# Mutating a minibinder against a stress-response A/B barrel protein

The target is a stress-response A/B barrel domain-containing protein from Pseudonocardiaceae, possibly represented here by a single domain.

Target sequence: MATYVQIFLRPLQARSVQSVVDEVGRAVGTQLLGDPAHLENSYVGVRDGTSVELFVDHGYEDDDDMPFSSHPYMLRFRTLKRDVADARAYMERTYAALKNTGNYSMFSTYDLQDLLHADTVAT

The binding site spans several β-strands and their neighboring loops. The binder is a 78-residue minibinder with three helices and a long loop between the second and third.

Starting binder: SEDEAAIREFLELTGLDEDELFEFMREVLYARELEEEMRRAGRRRRYRADEFDEDFEIDEEEFMAYLRVLLRNLKAQQ

Co-folded model of the target and the binder:
Amino acid sequence: MATYVQIFLRPLQARSVQSVVDEVGRAVGTQLLGDPAHLENSYVGVRDGTSVELFVDHGYEDDDDMPFSSHPYMLRFRTLKRDVADARAYMERTYAALKNTGNYSMFSTYDLQDLLHADTVAT
Amino acid sequence: SEDEAAIREFLELTGLDEDELFEFMREVLYARELEEEMRRAGRRRRYRADEFDEDFEIDEEEFMAYLRVLLRNLKAQQ
């Protein structure tokens, strides 16, 4: 099983969950839809051969340089045909778009284990 | 059946074959099951790729529910 790449987000200002979902959907390029199997905690879409899922409260504990607990939104990228390079390219475009909003403290990871990009804002 | 028709439509729109679809869905549903299990247990650690349970069986209802959400998303883009 593979977990590919992720973006973790903390809104810098108080915002509704739906407001974050809408903005992330614009950044990924498709409207994210609520997942009926998870009631209220994940939103999903598929575009350009890549599945994206926004998880609202992942619950992971902090690691040395990855402040998971203060960044509750997790956006996951999985290609339908297991193309890790495509998933990473899609994540990087989305990361840049979200960073350009100026609305988030954020970082990205490979396979949940390795820090890729960090644009975190101290609390 | 309605389920078989939805699967065929998903395959047509994505270009996947059945084995690719099954493997994709297994990875998604297993990861979600692990995350829910950790949440229920109060443990907040990250799972690793090597924690894959070879005996994991896909729940058909979860499979179809997730597939239909993705299918709805794909069709809205046309």

All structures here are computed, and each verdict on whether binding rises, falls or holds comes from calculation rather than experiment. Every variant is made from the best design so far, called the parent, and compared with it.

## N73Y

N73Y scores below the parent. In helix 3, the binder's Asn73 hydrogen-bonds to the target's Thr30 and to the backbone of Gln31 and Val46. Tyrosine packs more widely and finds other backbone partners, but loses the Thr30 and Val46 bonds. The compact amide seems better matched to this spot.

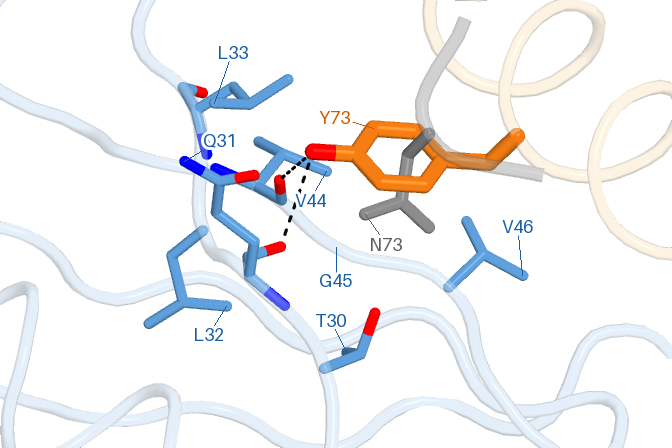
N73Y near the target's Thr30, Gln31 and Val46, with the old side chain in gray, the new one in orange and target residues in blue. Here and below, any dashes link polar atoms that lie close in one sampled model; some don't hold up in repeat predictions, and the text doesn't count them.

## N73D

N73D is predicted to diminish binding. Aspartate keeps the bonds to the target's Thr30 and Val46, but loses the Gln31 backbone bond and the packing on Gly45. Asparagine can both donate and accept hydrogen bonds, whereas charged aspartate only accepts, which may explain the difference.

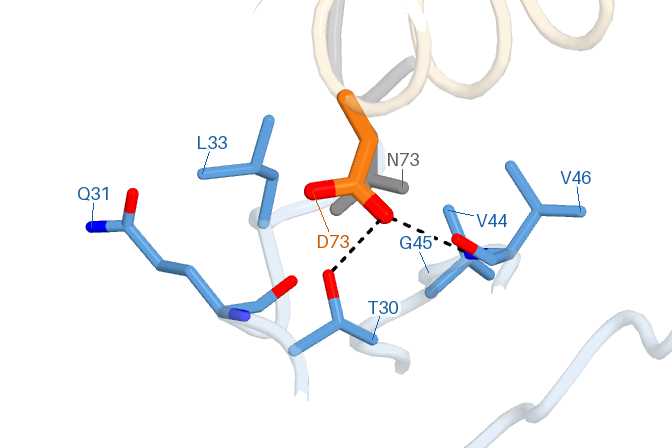
N73D beside the target's Thr30, Gln31 and Val46.

## E20L, E23Q and F24W

Together, these helix 2 mutations score below the parent. Leu20 gives up glutamate's packing on the target's Lys81, and Gln23 gives up a salt bridge to its Arg82. Trp24 adds the target's Arg78 to the existing contacts with Ser51 and Leu80. Removing acids beside a basic patch is a plausible cost, though no mutation is tested alone.

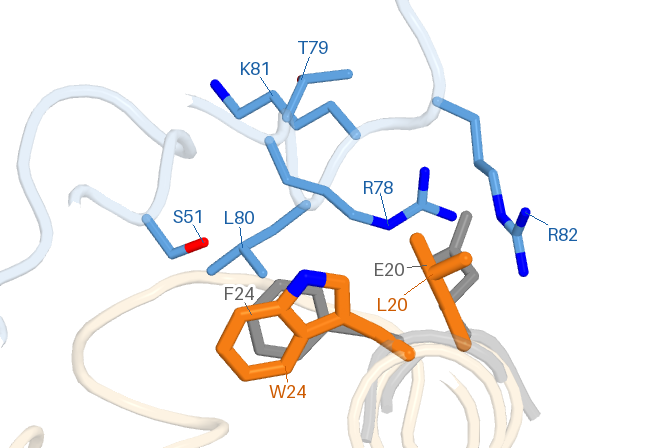
F24W and E20L with the target's Ser51, Arg78, Leu80 and Lys81.

## E23D, A31R, R44N and A49E

This combination is predicted to boost binding and becomes the parent. In helix 2, Asp23 pairs with both Arg78 and Arg82 of the target, where glutamate paired only with Arg82. Arg31 replaces an alanine that made little contact, packing on the target's Tyr4 and forming a salt bridge to Asp111, although it also approaches the like-charged Arg76.

In the loop, Asn44 keeps contact with the target's Tyr60 but loses Gly59 and Glu61, and Glu49 has no stable partner. Elsewhere, the binder's Arg32 trades the target's Asp35 for Ser42 and Glu53. Better charge pairing may underlie the gain, but the credit cannot be divided.

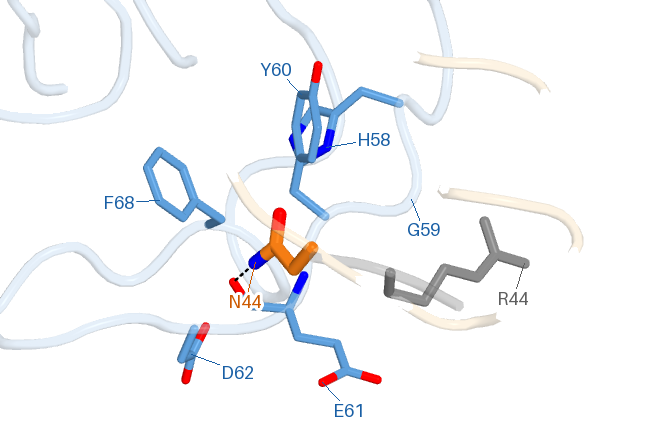
R44N next to the target's Gly59, Tyr60 and Glu61.

## R32G, E36G, G42N and R72F

These four score far below the parent. Gly32 loses arginine's hydrogen bond to the target's Ser42, salt bridge to Glu53 and packing on Phe55. Gly36 removes an acid from near the target's Glu40, but two new glycines may also weaken helix 2. Asn42 stays peripheral, while Phe72 keeps packing on the target's Leu33 without arginine's bond to the Gly34 backbone.

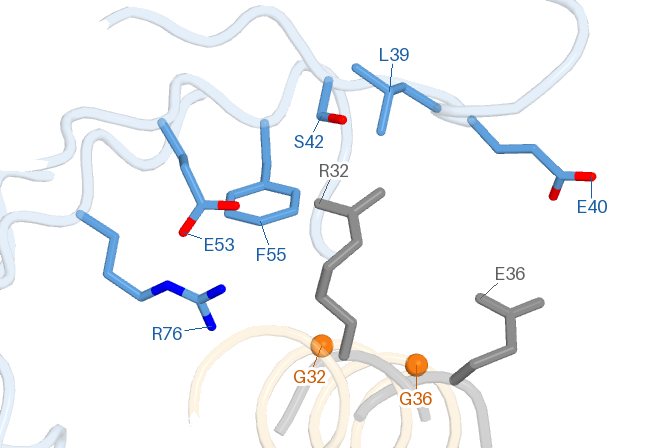
R32G and E36G near the target's Glu40, Ser42, Glu53 and Phe55.

## D23E, E51Q and L74N

Predicted binding drops sharply with this trio. Glu23 retains the salt bridge to the target's Arg82 but not to Arg78, and loop position 51 has no lasting contact with either side chain. In helix 3, Asn74 largely gives up leucine's packing on the target's Val46. A polar amide is a poor partner for valine, so this may compound the lost bridge.

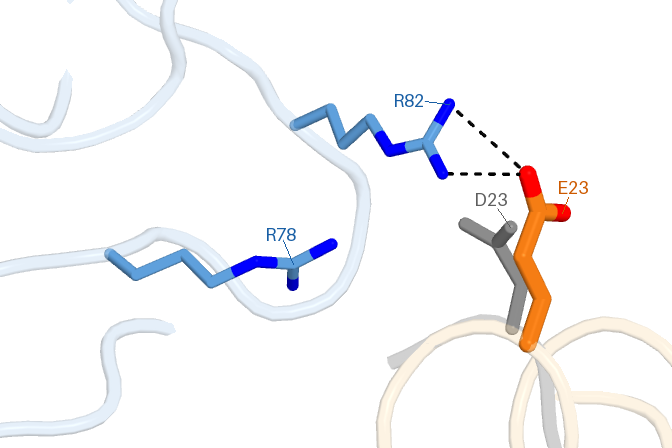
D23E with the target's Arg78 and Arg82.

## D23E, R32F and R48E

The variant scores far below the parent. Glu23 again lacks the bridge to the target's Arg78. Phe32 packs on the target's Leu39 and Glu53, but its ring cannot reproduce arginine's polar bonds to Ser42 and Glu53. Glu48 loses only a glancing contact with the target's Gln113, making the helix 2 mutations the likelier causes.

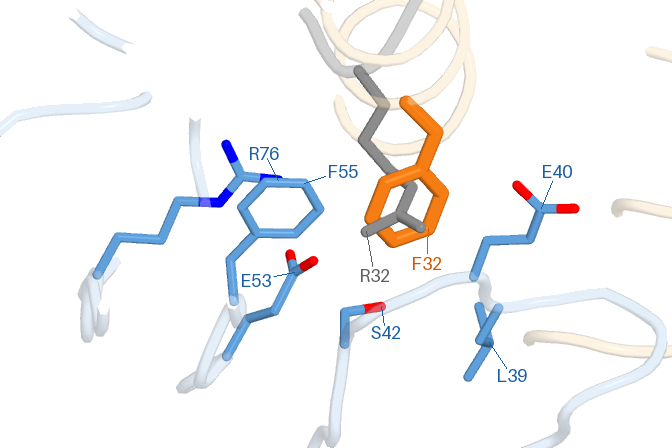
R32F among the target's Leu39, Ser42, Glu53 and Phe55.

## E27S, R72K, N73V and Q77N

This set is predicted to diminish binding. Ser27 hydrogen-bonds to the target's Arg78, in place of glutamate's salt bridges to Arg78 and Arg82. In helix 3, Lys72 loses the bond to the target's Gly34 backbone, and Val73 still packs but forfeits asparagine's hydrogen bonds. Asn77 preserves glutamine's bonds to the target's Thr30 and Val46, so the cost probably lies in the other mutations.

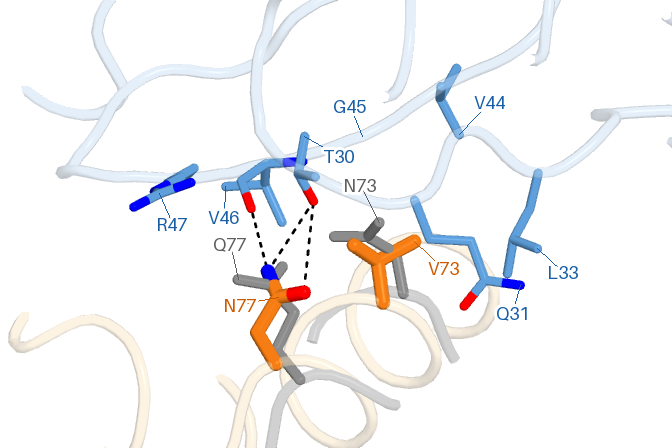
N73V and Q77N beside the target's Thr30, Gln31 and Val46.

## R32N

On its own, R32N scores far below the parent. Asparagine hydrogen-bonds to the target's Arg76 but abandons Ser42, Glu53 and Phe55. This isolates position 32 and suggests that polarity is not enough: the site appears to need arginine's reach and positive charge, which glycine and phenylalanine also lack.

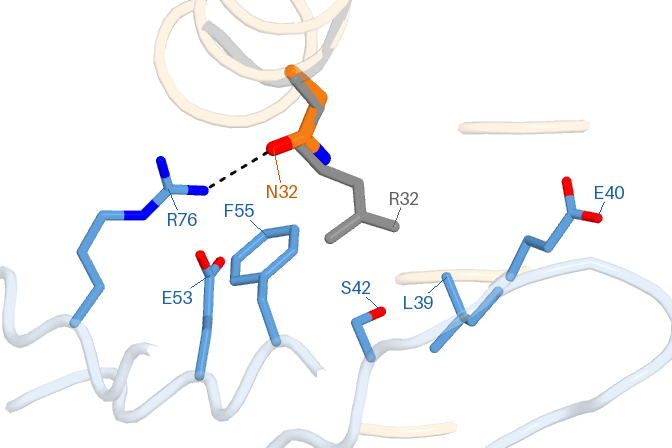
R32N with the target's Ser42, Glu53, Phe55 and Arg76.

## E20Q, D23M, R31L and L74F

A large loss of binding is predicted for these mutations. Gln20 leaves the target's Lys81, and Met23 cannot form salt bridges to Arg78 and Arg82. Leu31 still packs on the target's Tyr4 but loses the Asp111 bridge, while Phe74 keeps contact with Val46. The combined loss of charge pairing is the most visible explanation.

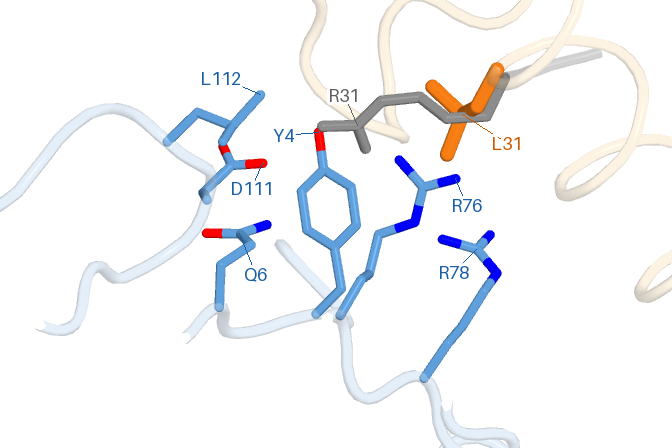
R31L near the target's Tyr4, Arg76 and Asp111.

## R43D

R43D scores above the parent and is carried forward. Neither side chain at this loop position has a stable contact with the target, so the contacts do not explain the gain. An acid might ease repulsion within the binder's arginine-rich loop, but that is conjecture.

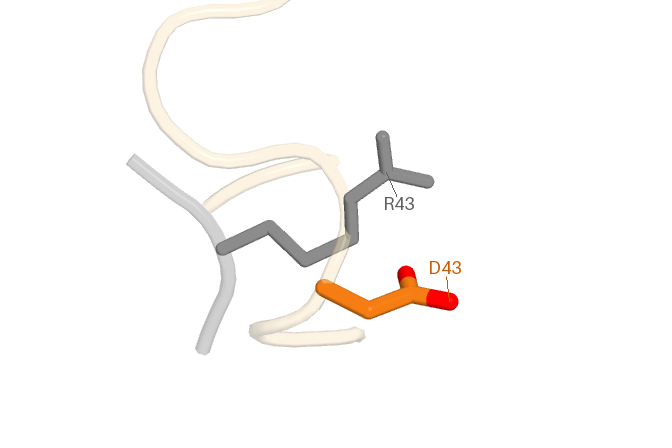
R43D, with no target residue close enough to be drawn.

## V28M, R46Y, Y66M and N73H

Here the variant falls far below the parent. Met28 gains packing on the target's Glu53, while Met66 loses tyrosine's hydrogen bond to that residue and its packing on Leu39. In the loop, Tyr46 still lies against the target's Tyr60 and Phe68, but trades the Asp63 salt bridge for a hydrogen bond and loses the Leu112 backbone bond. His73 keeps asparagine's hydrogen-bond partners, which points tentatively to positions 46 and 66.

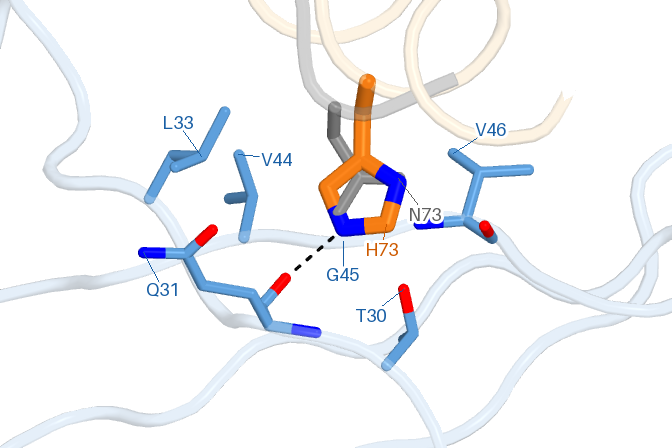
N73H beside the target's Thr30, Gln31, Leu33 and Val46.

## R31S

R31S is predicted to diminish binding. Serine escapes the like charge of the target's Arg76 and hydrogen-bonds to Arg78, but loses Tyr4 and Asp111. The binder's Glu27 also loses its bridge to the target's Arg78. Arginine appears to be worth the nearby repulsion, perhaps partly through its effect on neighboring contacts.

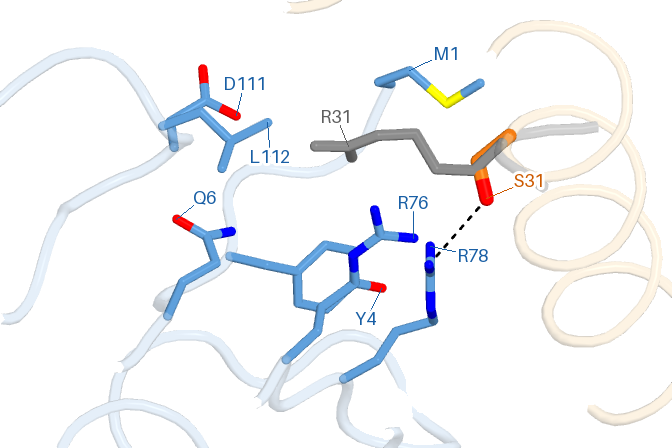
R31S with the target's Tyr4, Arg76, Arg78 and Asp111.

## A76L

A76L scores below the parent. In helix 3, leucine packs on the target's Leu33, where alanine had no lasting contact. However, the binder's Arg31 loses the target's Asp111, and its Arg32 shifts from Ser42 and Glu53 to Asp35. The added bulk may reseat the binder at the expense of these more distant interactions.

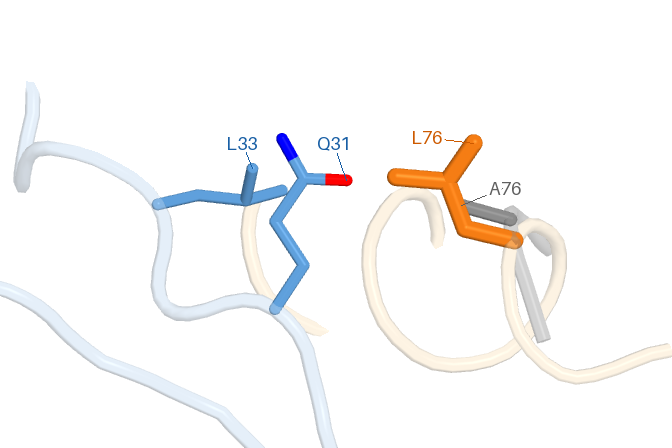
A76L near the target's Gln31 and Leu33.

## F24W, R39S, R45Q and R46Y

This group is predicted to diminish binding greatly. Trp24 keeps phenylalanine's packing partners and gains a backbone hydrogen bond to the target's Arg78. Ser39 and Gln45 replace arginines that were only marginally involved. Tyr46 now has no stable contact, losing the target's Tyr60, Asp63, Phe68 and Leu112. Both variants with R46Y lack the Asp63 salt bridge and fare much worse, though neither isolates it.

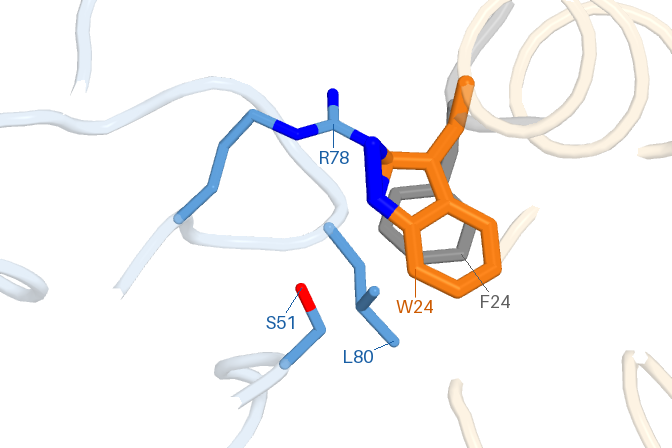
F24W against the target's Ser51, Arg78 and Leu80.

## V28T, E54P and L70A

The three together score above the parent and are kept. In helix 2, Thr28 hydrogen-bonds to the target's Arg78, which valine only brushed. Pro54 makes no stable contact but may stiffen the loop. In helix 3, Ala70 gives up most of leucine's packing on the target's Val44, Gly45 and Val46.

The binder's Phe24, Arg46 and Glu49 gain hydrogen bonds involving backbone atoms, while its Arg31 loses the target's Asp111. A smaller residue at position 70 might let the binder settle differently, or its cost may simply be outweighed.

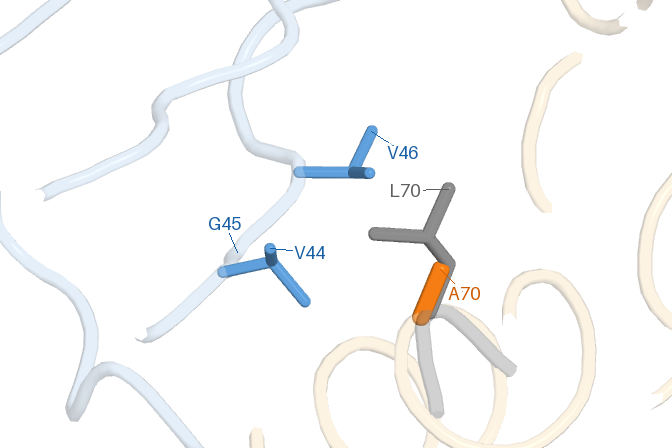
L70A facing the target's Val44, Gly45 and Val46.

## E35R

E35R is predicted to diminish binding. In helix 2, the binder's Glu35 hydrogen-bonds to the target's Tyr60 and pairs with Arg76. Arginine instead packs on Tyr60 and bonds to the backbone of His58 and Gly59. The binder's Phe24 and Thr28 also lose their bonds to the target's Arg78. Reversing the charge probably costs more than the new contacts return.

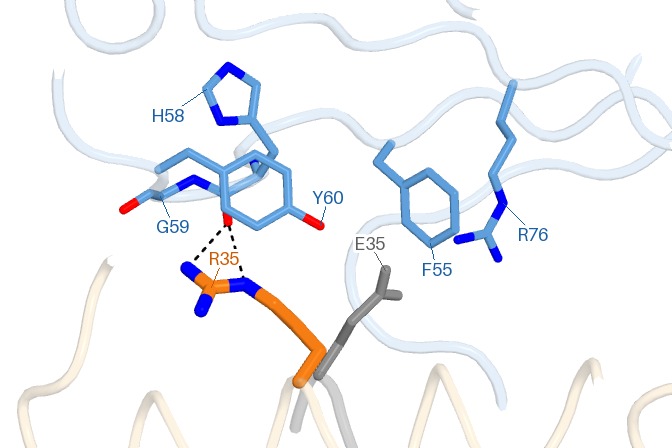
E35R with the target's His58, Gly59, Tyr60 and Arg76.

## Y47N, R48K, A65N and V69I

This variant scores below the parent. In the loop, Asn47 loses a faint contact and Lys48 loses arginine's packing on the target's Gln113. In helix 3, Asn65 gives up the target's His38, while Ile69 keeps Leu33, Asp35 and Val44 but loses Leu39. Several small packing losses may be adding up.

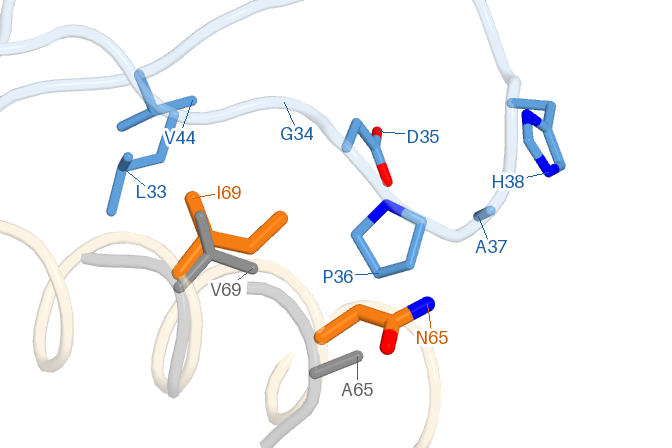
V69I and A65N near the target's Leu33, Asp35, His38 and Val44.

## The final design

The best design carries E23D, V28T, A31R, R43D, R44N, A49E, E54P and L70A. It scores far above the starting binder, and its interface is predicted with confidence.

Final binder: SEDEAAIREFLELTGLDEDELFDFMRETLYRRELEEEMRRAGDNRRYREDEFDPDFEIDEEEFMAYLRVALRNLKAQQ

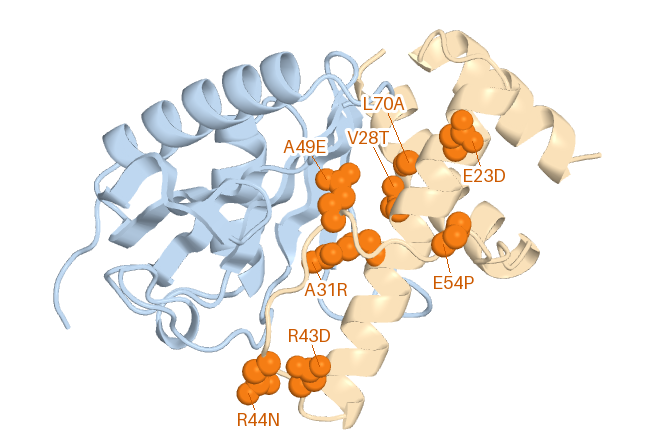
The whole final complex, with the target in pale blue, the binder in pale orange and side chains that differ from the start as orange spheres.

## What this target wants from a binder

Along helix 2, the predictions favor matching the target's charges residue by residue. Acids at binder positions 20, 23 and 27 meet the target's Arg78, Lys81 and Arg82, with Phe24 packing on Leu80 and Thr28 bonding to Arg78. Single mutations support Arg32 for reaching the target's Ser42, Glu53 and Phe55, and Glu35 for its Tyr60 and Arg76. Arginine also beats serine at position 31, although its salt bridge is absent from the final model.

In the loop, the models favor Arg46 against the target's Tyr60, Asp63 and Phe68, on evidence from combined mutations. The binder's Glu49 ends up bonded to the target's Thr3 and Tyr4, and Asp43 helps without a stable contact.

In helix 3, the favored arrangement has amides at positions 73 and 77 bonding to the target's Thr30 and nearby backbone. Around them, the binder's Tyr66, Val69 and Leu74 cover the target's Leu33, Leu39, Val44 and Val46.

The predictions argue against replacing Arg32, stripping acids from the face that meets the basic patch, or putting tyrosine or aspartate at position 73. Extra packing alone is also a poor guide, since both N73Y and A76L add some yet score below their parents.